The binder covers a largely hydrophobic surface formed by three loops of a GNAT family N-acetyltransferase from Curtobacterium. All structures and binding effects here are inferred by computation rather than observed.

Target sequence: MDTPAASGTTKRRVGLRLVRPLLTWGARPTVTIDGVGHPAQWGTGTWAVADDGDTVVGVFLFNRLWRSGAAAARVGDADELEYRVGSLPFLPGRLVVPHR

The starting design, an 87-residue helical minibinder: PSAREQLLALAASIRRFMQANARSFLRNLRGWGRATRRFRREFRRIVRENRLEETEDEDVAGIVEDLETVLDPMEILIRLGEEALAQ

Predicted structure:
Amino acid sequence: MDTPAASGTTKRRVGLRLVRPLLTWGARPTVTIDGVGHPAQWGTGTWAVADDGDTVVGVFLFNRLWRSGAAAARVGDADELEYRVGSLPFLPGRLVVPHR
Amino acid sequence: PSAREQLLALAASIRRFMQANARSFLRNLRGWGRATRRFRREFRRIVRENRLEETEDEDVAGIVEDLETVLDPMEILIRLGEEALAQ
Repeated sequence: MDTPAASGTTKRRVGLRLVRPLLTWGARPTVTIDGVGHPAQWGTGTWAVADDGDTVVGVFLFNRLWRSGAAAARVGDADELEYRVGSLPFLPGRLVVPHR
Repeated sequence: PSAREQLLALAASIRRFMQANARSFLRNLRGWGRATRRFRREFRRIVRENRLEETEDEDVAGIVEDLETVLDPMEILIRLGEEALAQ
């Protein structure tokens, strides 16, 4: 029974809201957790991260032609993150901790 | 060059134009208009000459679909910019 050495790592869940811009240019979001990409959908999801605040969460947009809208942030002790990007296709995105 | 290579070269040209001109969009609406018309003409030529409406190559069909999804919003964005400047 050979499994990657992920056991013993304390995990918690972080909410991530991917806010869809008016124009997406056919691109779909990918969420990265410490550089490992996972396809995602616009809207809100939850993601398991290490419970030490050192995980880097990132987002980029992807279609067959290019990547765009990249943003990344260290999760820290945040319970929720919000990703936003403008409709112009090659400006960077933003990852922020939402305020009430 | 193959149809795939032609489509990807067109995509690269669109990407390069958008990257160079995104921050000056309103100042260069005429340039955006001219470029968009050029990109659409080239896209249509590639599709027609290679009969891509009938392609069974899923990779090529996906690239065609993605280029359509880029080119249509370009015209919408340009129209909105023109309306903003006319006021």

The target loops span Leu22 to Gly26, Asn63 to Trp66 and Leu88 to Pro92, and the binder meets them mainly with its first and third helices. Each mutant is made from, and compared with, the baseline, meaning the best design so far.

## Mutant 1: Met18Phe

Met18Phe probably makes little difference to predicted binding. From the binder's first helix, methionine lies against target Trp25, Pro89 and Phe90. Phenylalanine keeps the last two and trades Trp25 for target Trp66, apparently an even exchange of hydrophobic contacts. The baseline keeps methionine.

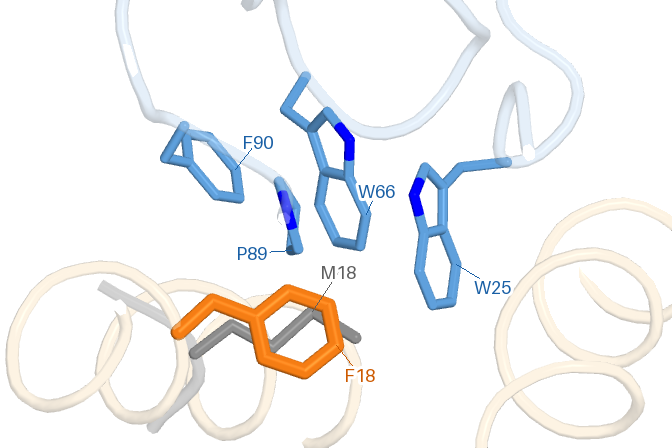
Met18Phe beside target Trp25, Trp66, Pro89 and Phe90, with the old side chain gray, the new one orange and target residues blue. Throughout, dashed lines are the polar contacts of just the one model drawn; the text counts only contacts that most of the models share.

## Mutant 2: Ala11Ser

Predicted affinity following Ala11Ser turns out about the same. Alanine, in the first helix, rests against target Leu65. The more polar serine cannot be placed reliably, so contacts offer no explanation, and alanine stays.

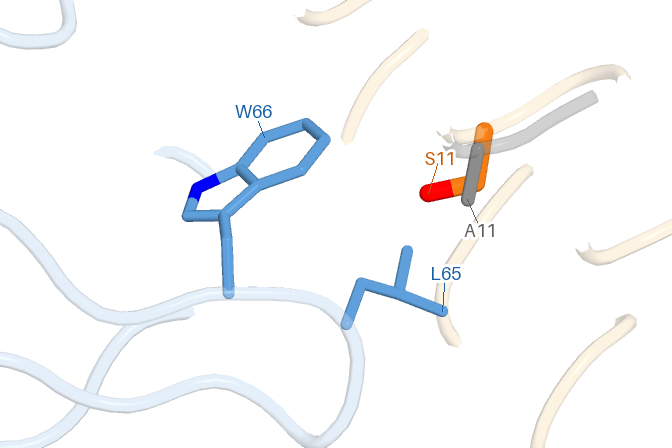
Ala11Ser near target Leu65 and Trp66.

## Mutant 3: Arg23Ile

If Arg23Ile is made, binding is expected to be comparable. This arginine, in the loop after the binder's first helix, touches target Leu91, whereas isoleucine finds no lasting partner. That contact therefore seems dispensable. The change is not carried forward.

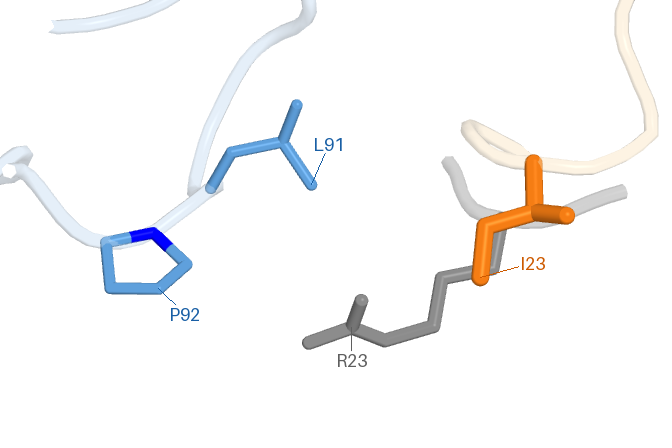
Arg23Ile with target Leu91 and Pro92.

## Mutant 4: Val60Ile

Val60Ile probably leaves modelled binding much as it is. Neither side chain at this third-helix position consistently reaches the target. Binder Val70 gains a contact with target Trp25, without evident benefit, and the baseline stands.

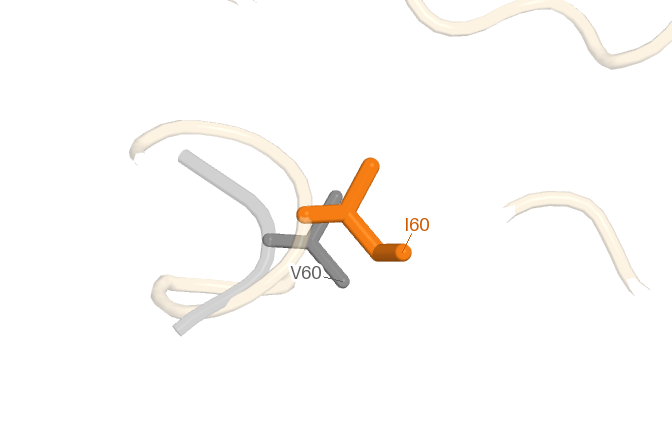
Val60Ile, with no target residue close enough to draw.

## Mutant 5: Arg15Val

Computed affinity following Arg15Val turns out lower. Arginine extends from the first helix to target Trp66 and Phe90, and its long chain and flat, charged tip suit aromatic rings. Valine may be too short to replace it, though its modelled placement is uncertain. Arginine stays.

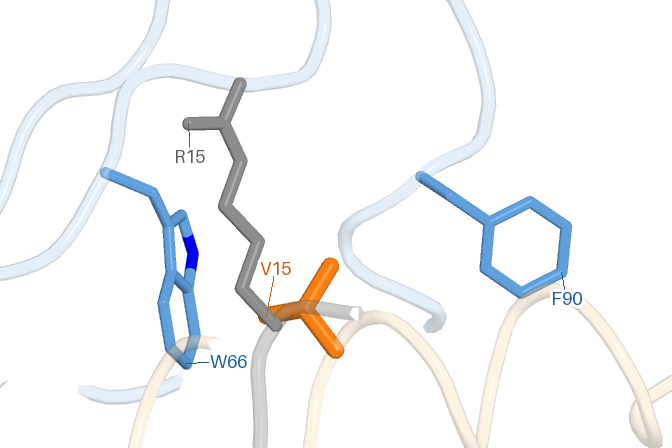
Arg15Val beside target Trp66 and Phe90.

## Mutant 6: Leu71Phe

If Leu71Phe is made, binding is predicted to be far better. Neither residue, in the third helix, makes steady contact with the target. Elsewhere, binder Ile63 now meets target Arg64, and binder Asp66 meets target Asn63. The larger ring may adjust how the helix sits, but direct contacts do not explain so large a gain. This mutant becomes the baseline.

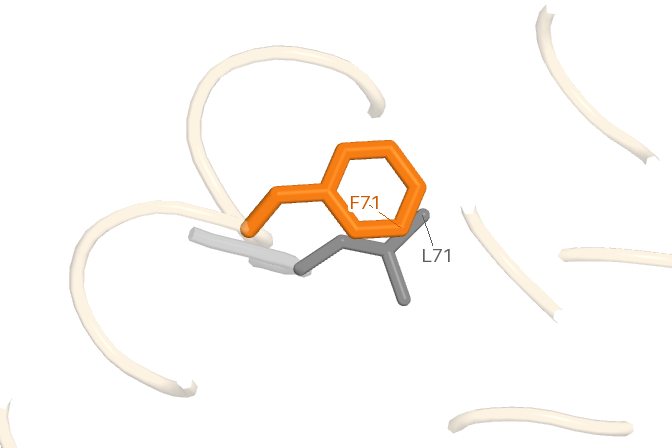
Leu71Phe, with no target residue near enough to show.

## Mutant 7: Met18Phe

Met18Phe, now alongside binder Phe71, probably impairs binding, according to the prediction. In this baseline methionine already reaches target Trp25, Trp66, Pro89 and Phe90. Phenylalanine gives up Trp66, and binder Gln19 loses target Phe90. What was an exchange in the starting design appears here to be a net loss, so methionine remains.

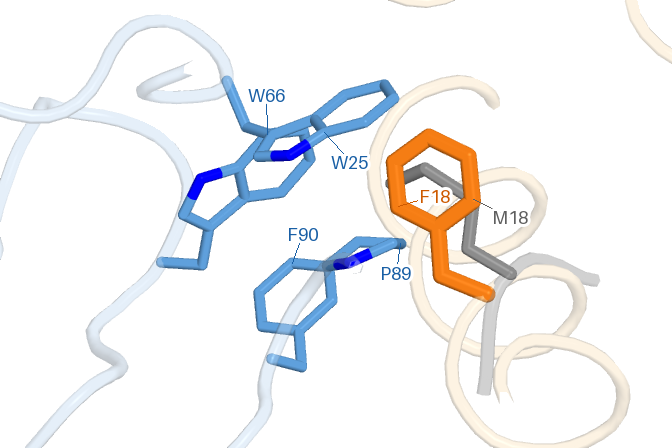
Met18Phe among target Trp25, Trp66, Pro89 and Phe90.

## Mutant 8: Pro73Asp

Predicted affinity following Pro73Asp turns out much higher. In the baseline, this third-helix proline touches only target Trp25. Aspartate keeps that contact, adds target Leu23 and forms a hydrogen bond to the Trp25 backbone. Binder Val70 also gains target Trp25, while binder Asp66 loses target Asn63.

Loops often leave backbone groups available for hydrogen bonding, and satisfying one plausibly drives the gain. Removing proline may also ease strain in the helix. Asp73 joins Phe71 in the baseline.

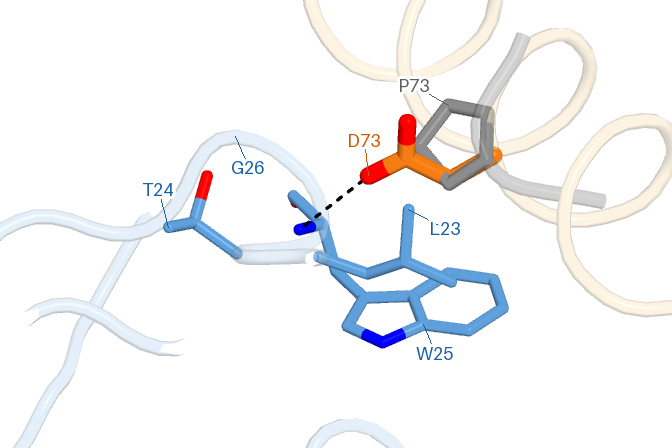
Pro73Asp against target Leu23, Thr24, Trp25 and Gly26.

## Mutant 9: Asp66Ile

If Asp66Ile is made, modelled binding is likely to be better. The binder's aspartate, in the third helix, touches target Arg64 and Leu65 and hydrogen bonds to the Arg64 backbone. Isoleucine gives up that bond and settles against target Asn63 and Leu65. Binder Arg23 picks up target Leu91, and binder Ile63 loses target Arg64.

Covering a leucine with a hydrophobic side chain may be worth more here than the hydrogen bond. Ile66 is carried forward.

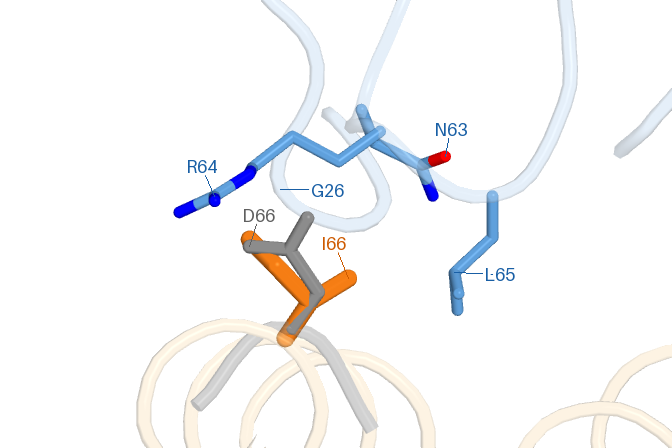
Asp66Ile with target Gly26, Asn63, Arg64 and Leu65.

## Mutant 10: Ile76Val

Ile76Val probably has little effect on computed binding. Both side chains reach target Leu23 from the third helix, suggesting that isoleucine's extra carbon is unnecessary for this contact. The baseline retains isoleucine.

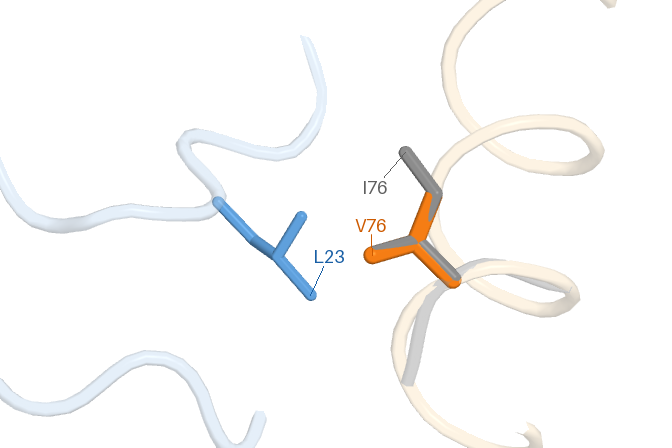
Ile76Val next to target Leu23.

## Mutant 11: Met18Phe

Predicted affinity following Met18Phe, with binder Ile66 and Asp73 now present, turns out essentially unchanged. This time phenylalanine preserves all of methionine's target partners: Trp25, Trp66, Pro89 and Phe90. Binder Ile14 gains target Trp66, and a backbone hydrogen bond links binder Asp59 to target Arg64. Tolerance of the ring seems to depend on its surroundings, and with no clear advantage it is not adopted.

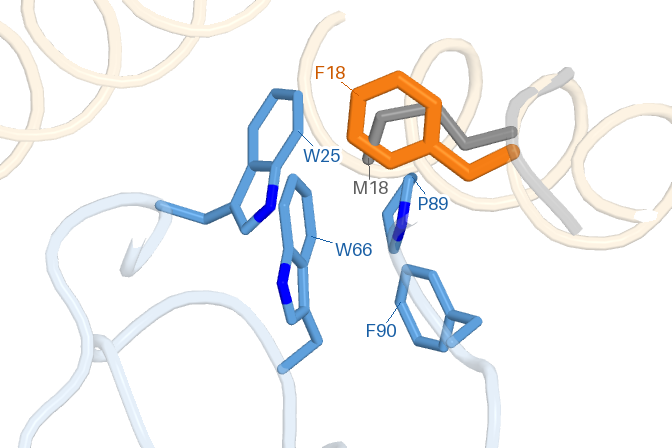
Met18Phe with target Trp25, Trp66, Pro89 and Phe90.

## Mutant 12: Asp73Gln

If Asp73Gln is made, binding is expected to be similar. Glutamine keeps the contacts with target Leu23 and Trp25 and the hydrogen bond to the Trp25 backbone, adding another to the backbone of target Thr24. Negative charge thus appears unnecessary, and the extra bond brings no clear benefit. Aspartate stays.

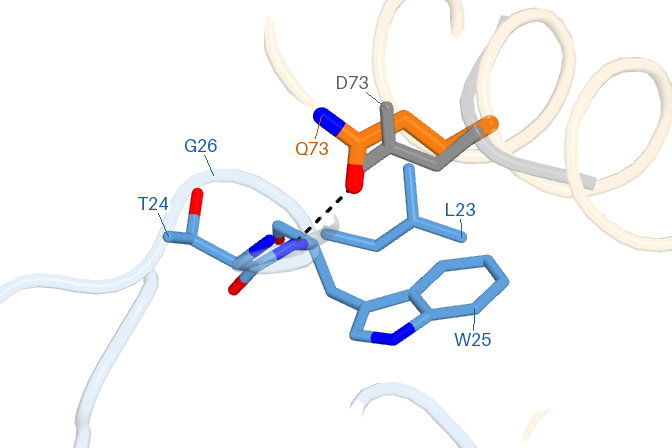
Asp73Gln beside target Leu23, Thr24, Trp25 and Gly26.

## Mutant 13: Met18Val

Met18Val is predicted to impair binding. The shorter valine still touches target Pro89 and Phe90 but reaches neither Trp25 nor Trp66. Nearby, binder Ala22 and Trp32 gain target Leu88, while binder Arg23, Phe25 and Trp32 lose target Leu91, Leu88 and Pro89, respectively. The position seems to need length as well as hydrophobicity, and methionine is kept.

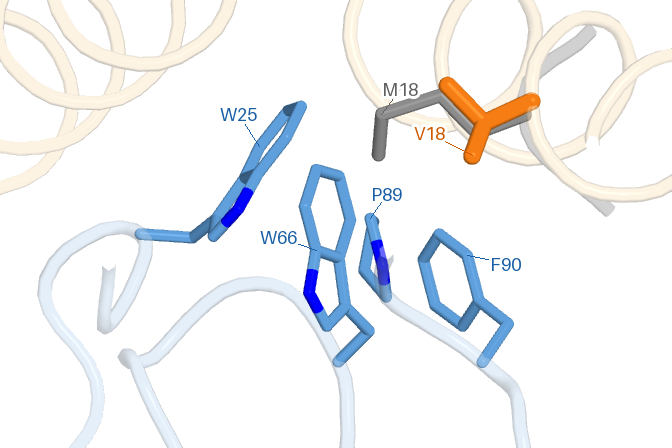
Met18Val among target Trp25, Trp66, Pro89 and Phe90.

## Mutant 14: Asp73Ile

Computed affinity following Asp73Ile turns out far lower. Isoleucine still touches target Trp25 but loses the backbone hydrogen bond and target Leu23. Binder Phe25, Trp32 and Ile76 also lose target Leu88, Pro89 and Leu23, respectively, although binder Ala11 gains target Trp66.

Proline and isoleucine both lack the bond that aspartate and glutamine share, which suggests that it matters more than simply removing proline. The baseline keeps aspartate.

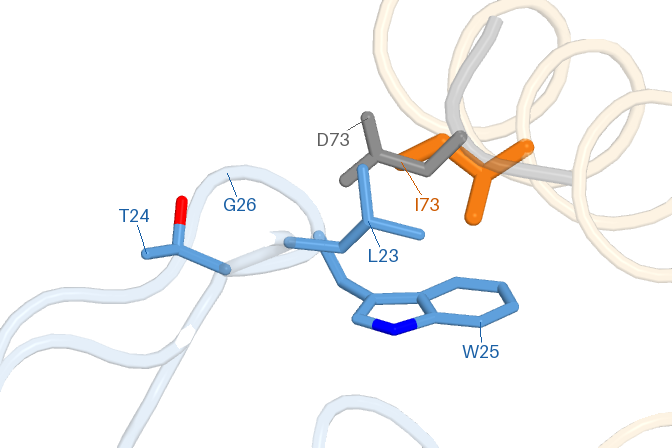
Asp73Ile near target Leu23, Thr24, Trp25 and Gly26.

## Mutant 15: Gly62Arg

If Gly62Arg is made, predicted binding is likely to be comparable. The third-helix glycine only grazes target Arg64, and the new arginine makes no persistent contact. Binder Ile63 regains target Arg64, but binder Arg4 brings a like charge close to it. These effects may cancel, and glycine remains.

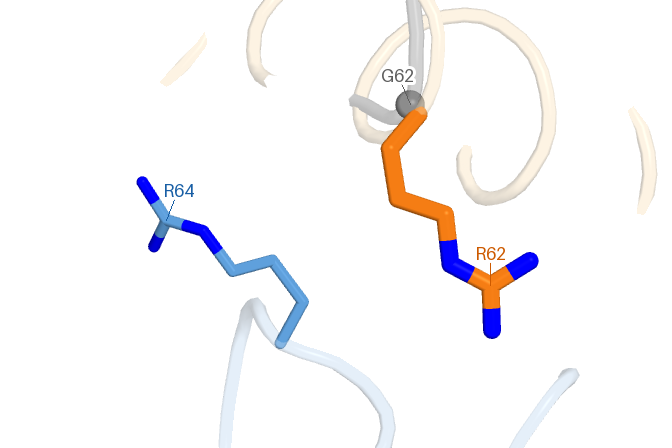
Gly62Arg with target Arg64.

## Mutant 16: Leu77Gly

Leu77Gly probably weakens modelled binding. From the third helix, leucine bridges target Leu23, Trp25 and Leu88, whereas glycine merely brushes Leu23. Removing the side chain presumably leaves a hydrophobic gap and may also loosen the helix. Leucine is retained.

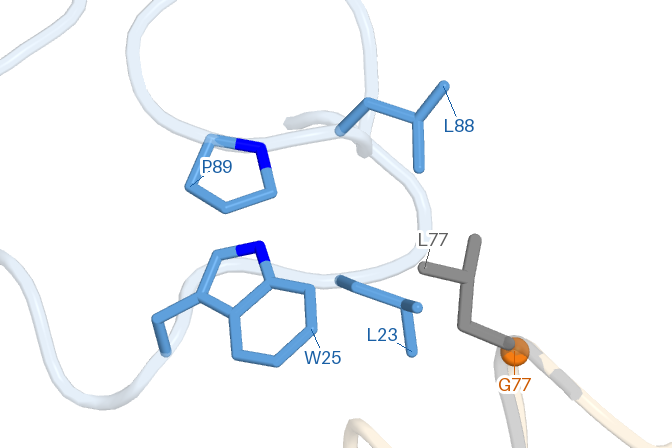
Leu77Gly beside target Leu23, Trp25, Leu88 and Pro89.

## The final design and what the target favors

The best design combines Leu71Phe, Pro73Asp and Asp66Ile. It is predicted to bind far better than the starting design, and its interface is modelled with confidence.

Final sequence: PSAREQLLALAASIRRFMQANARSFLRNLRGWGRATRRFRREFRRIVRENRLEETEDEDVAGIVEILETVFDDMEILIRLGEEALAQ

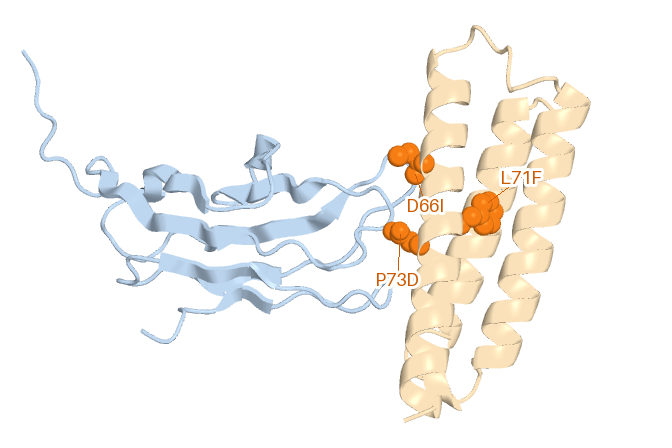
The final complex, with the target pale blue, the binder pale orange and side chains that differ from the start as orange spheres.

The predictions favor hydrophobic coverage of all three target loops, with a well-placed polar side chain at binder position 73. There, aspartate or glutamine can hydrogen bond to the backbone of target Trp25. Binder position 18 suits a long, flexible methionine spanning target Trp25, Trp66, Pro89 and Phe90. Binder position 15 suits arginine against target Trp66 and Phe90, and position 77 suits leucine against target Leu23, Trp25 and Leu88.

At binder position 66, isoleucine is preferred to aspartate beside target Leu65, and phenylalanine at binder position 71 appears to help indirectly. Binder Leu67, Val70 and Met74 add hydrophobic contacts, and binder Asp59 forms a salt bridge with target Arg64, though no mutant tests these residues.

The predictions argue against shortening the side chains at binder positions 15, 18 and 77, and find no advantage in phenylalanine at 18. Above all, they disfavor a nonpolar residue at 73 that gives up the hydrogen bond to the target's backbone.